The binder covered a largely helical surface of the cyclic di-GMP phosphodiesterase response regulator RpfG from Bacillota, where tyrosines and aliphatic side chains lay among glutamates and lysines. The starting design, a 63-residue minibinder, met this surface with two helices, while its arginine-rich N-terminal loop reached toward further acidic residues.

Target sequence: MIKTRYKIQEYFSKETKIHCNRVEQYTKAMAEELRLSEYDTKMLTVAARYHDIGKYYIPEKILNAPRPLTGLERKVIDMHAYYGYEACMEYGLEKDICELILLHHGTHKYRTLTDEQISDFAKEYFQILMAADIYDALISDRVYRRAMDHDRALDIVAENPEIKRWVFLALEKISLC

Starting binder sequence: MPRRRRKLSKEEEEELFKKTIRKIKKLQEMLIKELEENGVEVDDEFKEQFEKFLELVERRHRR

Backbone model:
Amino acid sequence: MIKTRYKIQEYFSKETKIHCNRVEQYTKAMAEELRLSEYDTKMLTVAARYHDIGKYYIPEKILNAPRPLTGLERKVIDMHAYYGYEACMEYGLEKDICELILLHHGTHKYRTLTDEQISDFAKEYFQILMAADIYDALISDRVYRRAMDHDRALDIVAENPEIKRWVFLALEKISLC
Amino acid sequence: MPRRRRKLSKEEEEELFKKTIRKIKKLQEMLIKELEENGVEVDDEFKEQFEKFLELVERRHRR
């Protein structure tokens, strides 16, 4: 297995790096608020750091399109969660990290794993990473869309059926700091 | 939190891998067709991004 995969990170824009850094900070704060173990917090924190690495495999023409995405384009872009899983497995990261990355966009029908192959840890705690990711994306300016108000962004996270109440409350609490 | 995982047999792993690759290739083909039907050029550079991922997964599967 090849360590040269380190160079994938060199392709990311400053904005993607800034986003991933903020998601890492939100995820760490949420895990600490929830009093997760030091080990579990680290798995989430590292997963947040690398969660978008799979965008390397998505053609830039659709990834950065300055227009609304079609349903099919969205399905292809959503595959970056699975692509990130495979890249991080190739790099040799802990399976818990890779599985958190796999699930950070919710369920996907285009993955090589069944639900029984994924740890109970990842199936429970991907919501923390997912919530932090959605929140940061909503409150950040995009070429295509202005940043959303914090309260509105929190409402959208709260409405997501894959994010349980206790995860939302942790996000809400750390966002007030 | 428990880290329990079910291990697959080699035969189960191979079948799941083949099914997954077929689904990915079909999704990519459908997207390319949609783009071409809407007048968007799909050049070799575009297709190379898809091939990079398939190469990764096939290499990992072989071990």

All structures and binding outcomes here were computed, and none was tested experimentally. Each mutant was built on and compared with the current lead, the best design up to that point, which was initially the starting design. Edits always refer to binder residues.

## Mutant 1: L35I/E41P

With L35I/E41P, predicted affinity fell sharply. Binder L35, in the first helix, had rested against target I62, and E41, in the connecting loop, had made a backbone hydrogen bond to target K61. Both replacements only grazed these partners. Isoleucine branches closer to the backbone and proline restricts its geometry, so either edit could have spoiled the fit.

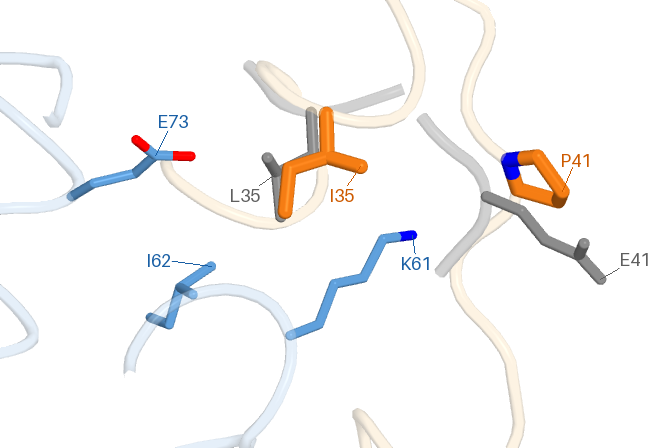
L35I/E41P beside target K61, I62 and E73, with old side chains in gray, new ones in orange and target residues in blue. Throughout, dashed lines are the polar contacts of just the one model drawn; the description keeps to bonds found in a majority of the models.

## Mutant 2: L8S/L31W

L8S/L31W was predicted to diminish binding greatly. Binder L8 had touched target Q117, and L31 had nestled among target L72, E73 and V76. The mutant could not be placed reliably, leaving its contacts unknown. Tryptophan may have been too bulky for that site, although L8S could also have contributed.

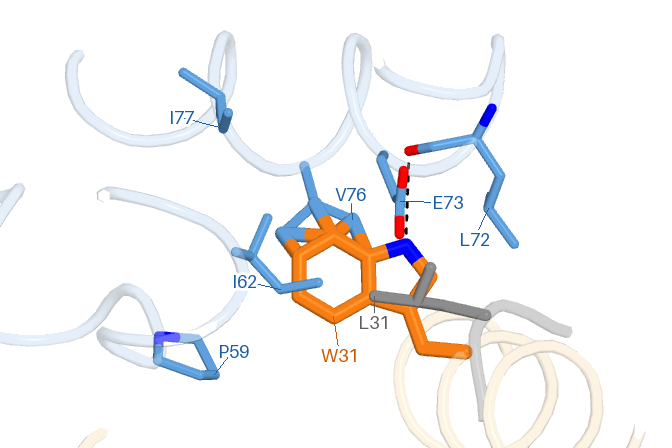
L31W with target P59, I62, L72, E73, V76 and I77.

## Mutant 3: E34V/R60H

The modelled interaction became much weaker with E34V/R60H. Binder E34 had hydrogen-bonded to target T70, and R60, in the second helix, had formed a salt bridge with target E86. No dependable binding mode emerged. Valine lacks a polar side chain, and histidine is shorter than arginine and mostly neutral, so both links were plausibly lost.

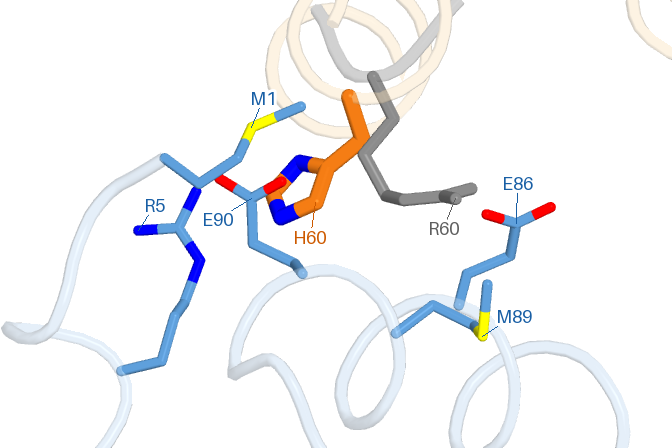
R60H, laid onto the earlier design's pose, with target M1, R5, E86, M89 and E90.

## Mutant 4: Q49R

Q49R left predicted binding essentially unchanged. In the second helix, arginine retained glutamine's hydrogen bond to the backbone of target Y56, but lay against target Y56 and Y57 instead of P59. The binder shifted, gaining a hydrogen bond from its Q28 to the target Y57 backbone while losing contacts at its own M1. These changes may have offset each other, and the edit was not kept.

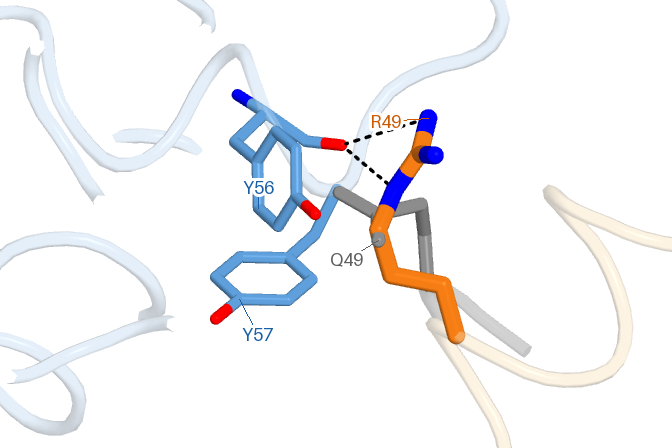
Q49R beside target Y56 and Y57, with the old binder laid onto the new pose.

## Mutant 5: I24A/N38R

Predicted affinity rose with I24A/N38R, which became the current lead. Binder N38, in the first helix, had lacked a stable partner, whereas R38 formed a salt bridge with target E73 despite the nearby positive charge of target R67. Binder I24 had leaned on target M79 and Y82, while the smaller alanine only brushed M79 and Y83. The new charge pair offered a likely explanation, but alanine might also have let the helix settle differently.

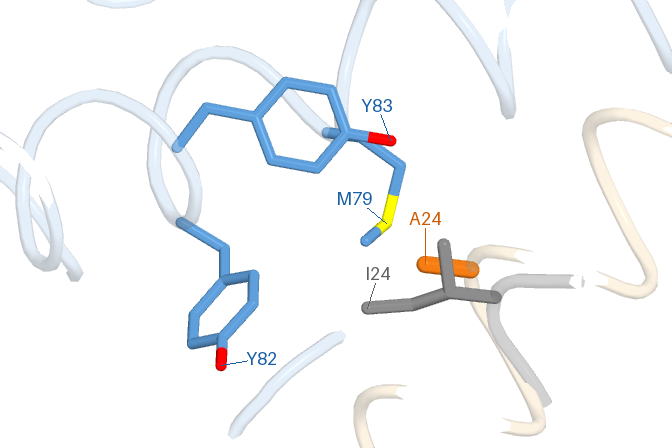
I24A with target M79, Y82 and Y83.

## Mutant 6: P2S/R38N

P2S/R38N was inferior to the current lead by the score. Restoring asparagine removed the salt bridge to target E73, while serine gave up only a glancing contact with target D120. This supported a useful role for binder R38, although the accompanying edit prevented a clean attribution.

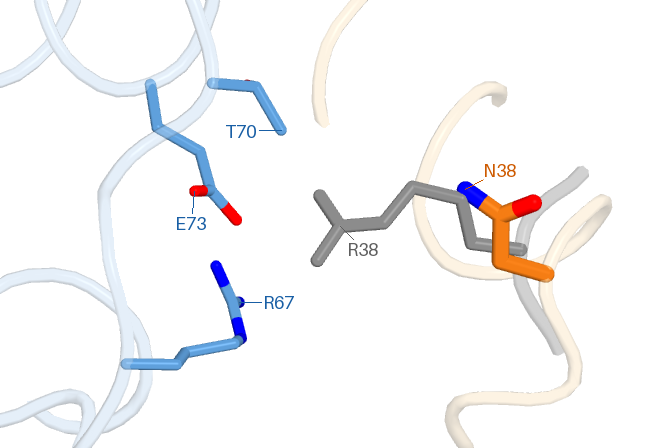
R38N with target R67, T70 and E73.

## Mutant 7: L16H/F53Y

Predicted binding was strongly reduced by L16H/F53Y. Binder position 16 made only marginal contact near target T112 before and after. F53, in the second helix, had sat among target Y57, Y82, Y83 and E86, and tyrosine kept all but Y82. Binder F50 also lost its contact with target Y83. The added hydroxyl may have been poorly accommodated among these rings, but an effect of the histidine could not be excluded.

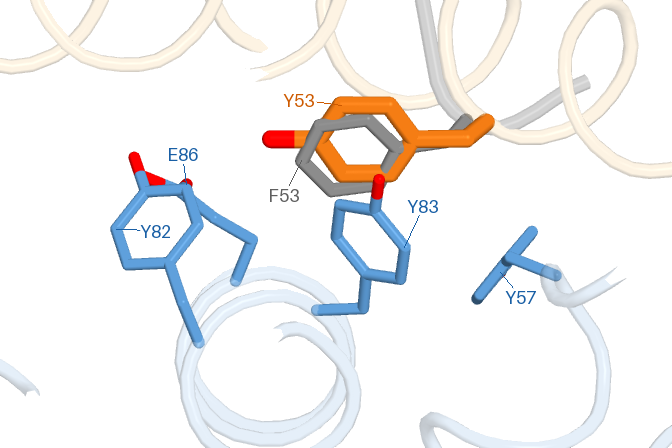
F53Y among target Y57, Y82, Y83 and E86.

## Mutant 8: M30R

M30R weakened the modelled interaction. Both side chains reached target L72 from the first helix, but arginine also brought a positive charge close to target K75. Repulsion, or the cost of holding a charge beside a hydrophobic patch, probably made it less suitable than neutral methionine.

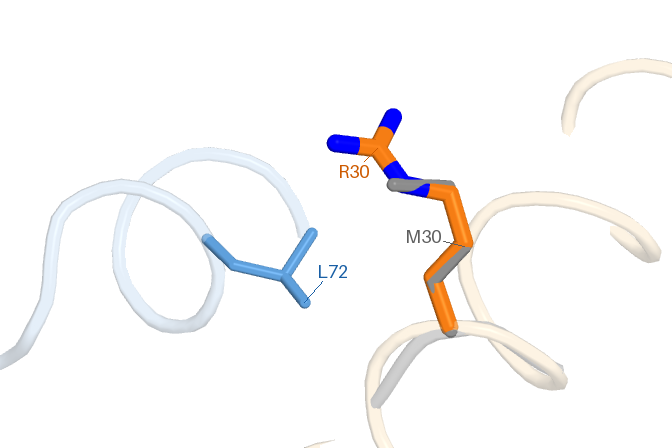
M30R beside target L72.

## Mutant 9: L8R/Q49A

Predicted affinity held roughly steady with L8R/Q49A, and the current lead was retained. Binder R8 turned a simple contact with target E116 into a salt bridge. Alanine lost the hydrogen bond that binder Q49 now made to the target E60 backbone, but touched target Y57, I58 and P59. A gain may have balanced a loss, or neither edit may have mattered much.

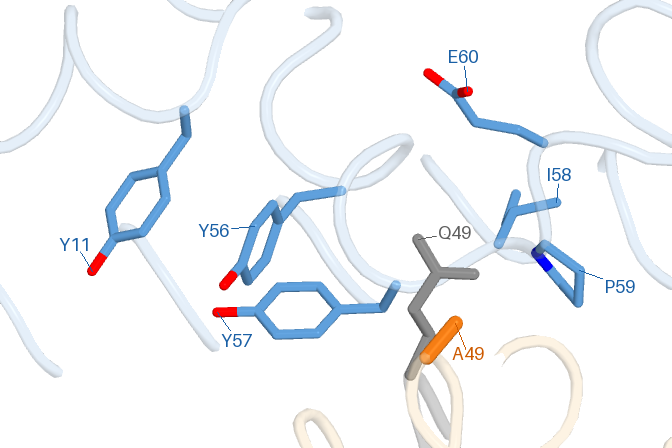
Q49A with target Y11, Y56, Y57, I58, P59 and E60.

## Mutant 10: Q49R

On the I24A/N38R background, Q49R was predicted to boost binding and was carried forward into the current lead. Glutamine had touched target Y57 and hydrogen-bonded to the target E60 backbone. Arginine instead bonded to the backbone of target Y56 and lay along both Y56 and Y57, an arrangement suited to its long chain and flat guanidinium group. The binder shifted, bringing its L16 and T20 against target T112 and breaking the bond between its E34 and target T70. The same edit had been neutral in the starting design, so its value evidently depended on the earlier changes.

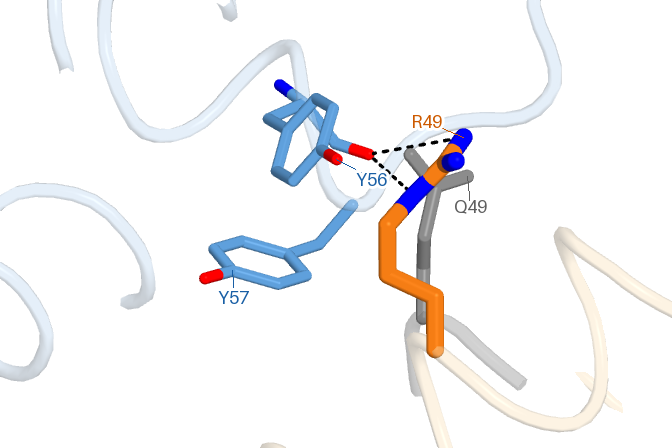
Q49R with target Y56 and Y57, the old binder superimposed on the new pose.

## Mutant 11: V57E

V57E caused a steep fall in predicted affinity. Binder V57, in the second helix, had rested against target E86, and no reliable complex was obtained after its replacement. Glutamate would have put one negative charge directly beside another, making repulsion the likely cause.

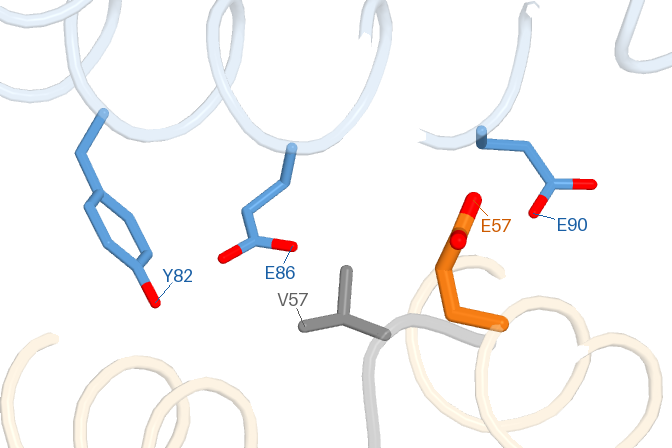
V57E with target Y82, E86 and E90.

## Mutant 12: R6Y

Predicted binding was about the same after R6Y, which was not adopted. Arginine and tyrosine alike only skimmed target E116, suggesting that the side chain at this N-terminal loop position contributed little.

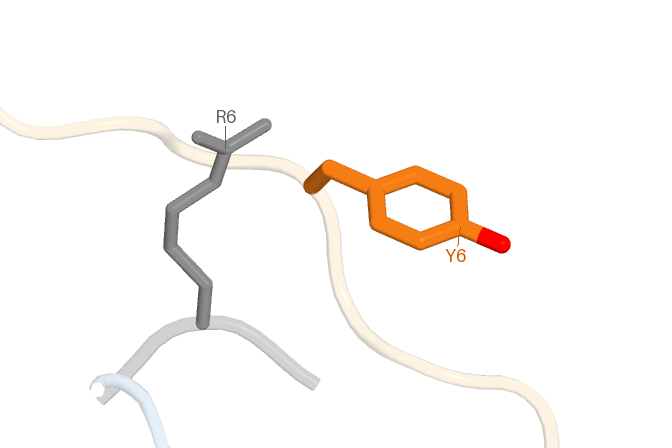
R6Y, with the old binder laid onto the new pose and no target residue near enough to be drawn.

## Mutant 13: L31F/E34K

L31F/E34K was far inferior by the score. Binder L31 had fitted among target P59, I62, L72, E73 and V76. Phenylalanine lost P59 and L72, and neighbouring binder L35 came away from target I62. K34 still touched target L72, as glutamate had. The rigid ring may have pried the helix from its site, although the charge reversal was not tested separately.

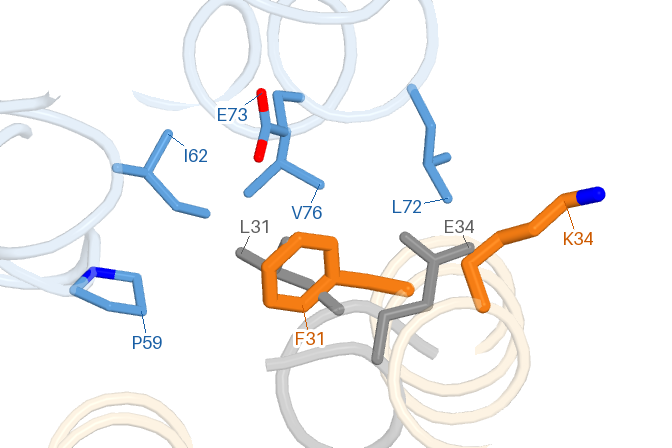
L31F/E34K with target P59, I62, L72, E73 and V76.

## Mutant 14: R6K/E34Q

R6K/E34Q made no appreciable difference to the modelled interaction, and neither edit was kept. Binder position 6 lost its faint contact with target E116, while Q34 preserved the contact with target L72. A negative charge at binder position 34 therefore appeared dispensable in this pose.

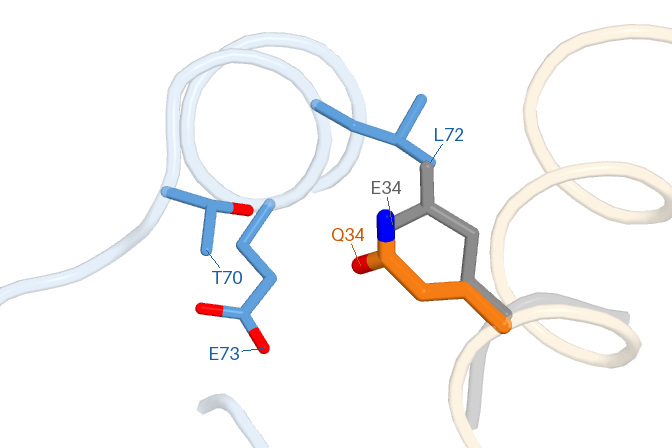
E34Q with target T70, L72 and E73.

## Mutant 15: R5H/L31F

Predicted affinity dropped markedly with R5H/L31F. Histidine gave up the contact of binder R5 with target E116, and F31 again failed to reach target P59. Binder L35 once more lost target I62, and the salt bridge from binder R38 to target E73 broke. The similar damage in both L31F mutants pointed to a site better shaped for leucine, though neither isolated that edit.

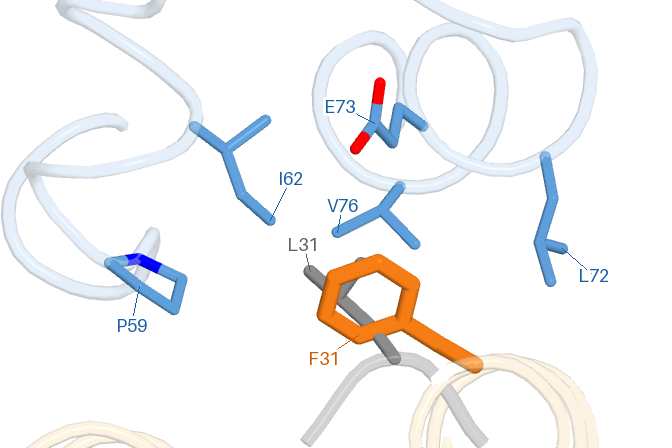
L31F with target P59, I62, L72, E73 and V76.

## Mutant 16: R49I

R49I made the modelled interaction much weaker. Isoleucine touched target Y57, I58 and P59 but could not replace arginine's hydrogen bond to the target Y56 backbone. The binder moved, and its L16 and T20 left target T112. Alanine had been tolerated here alongside L8R in an earlier lead, so the penalty may have reflected both loss of the pose that arginine supported and the poorer fit of a β-branched residue in a helix.

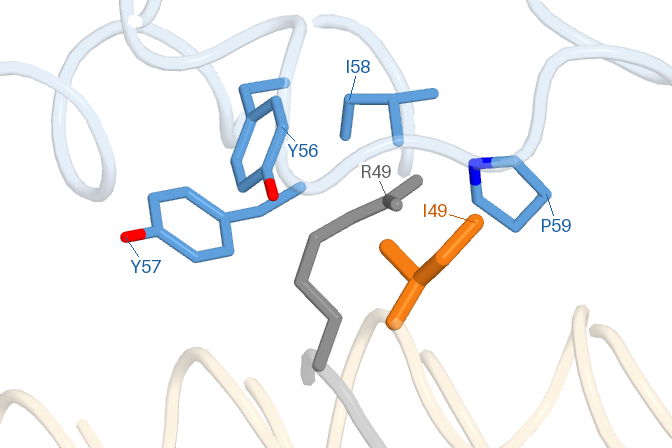
R49I with target Y56, Y57, I58 and P59.

## Mutant 17: R5H/F46L

R5H/F46L was predicted to diminish binding severely. Binder position 5 exchanged target E116 for a contact with K95 and a hydrogen bond to D96. F46, in the second helix, had spanned target Y57, I58 and P59, whereas leucine reached only P59. The pose shifted, and binder Q28 lost its bond to the target Y57 backbone. Loss of the broad aromatic contact was a plausible cause, but both mutants containing R5H fared poorly, so that edit remained suspect too.

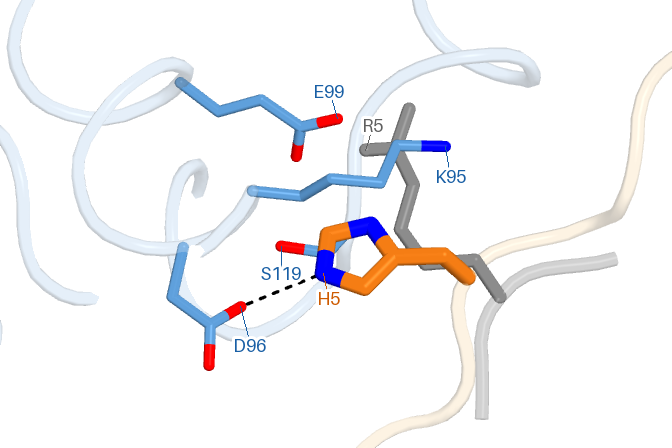
R5H near target K95, D96, E99 and S119, with the old binder laid onto the new pose.

## Final design

The best design overall was mutant 10, which carried I24A/N38R/Q49R. Its predicted binding was improved over the start, and its interface was modelled with confidence.

Final binder sequence: MPRRRRKLSKEEEEELFKKTIRKAKKLQEMLIKELEERGVEVDDEFKERFEKFLELVERRHRR

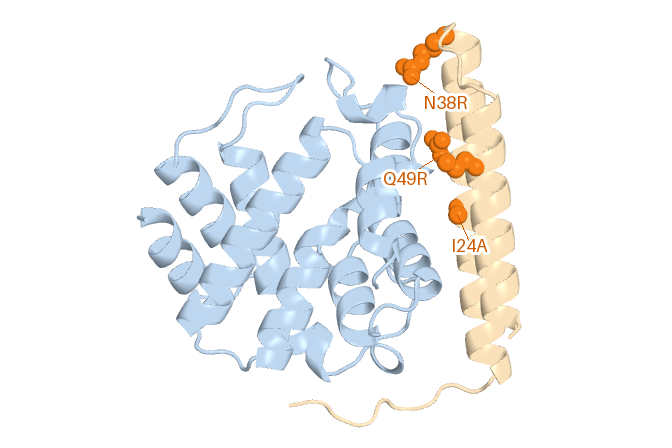
The whole final complex, with the target in pale blue, the binder in pale orange and the side chains changed by I24A/N38R/Q49R as orange spheres.

## What the target wanted from a binder

Along the first helix, the predictions favored nonpolar, non-aromatic side chains against target I62, L72 and V76: leucines at binder positions 31 and 35, and methionine at 30. Alanine was accommodated at 24. Along the second helix, they favored phenylalanines at 46 and 53, covering target Y57 to P59 and Y83. Most of these preferences were inferred from paired edits.

Arginines supplied the main polar links around this core. Binder R38 paired with target E73, R60 paired with target E86 and E90, and R49 engaged target Y56 and Y57, helping only once I24A/N38R was present. Binder position 6 was permissive, and 34 accepted glutamine.

The clearest thing to avoid was a new like charge at a nonpolar binder position, as with glutamate at 57 beside target E86 or arginine at 30 near target K75. Isoleucine at 49 was also strongly disfavored. With less certainty, the predictions argued against aromatic bulk at 31, a hydroxyl at 53, and shorter side chains at 46 or 60.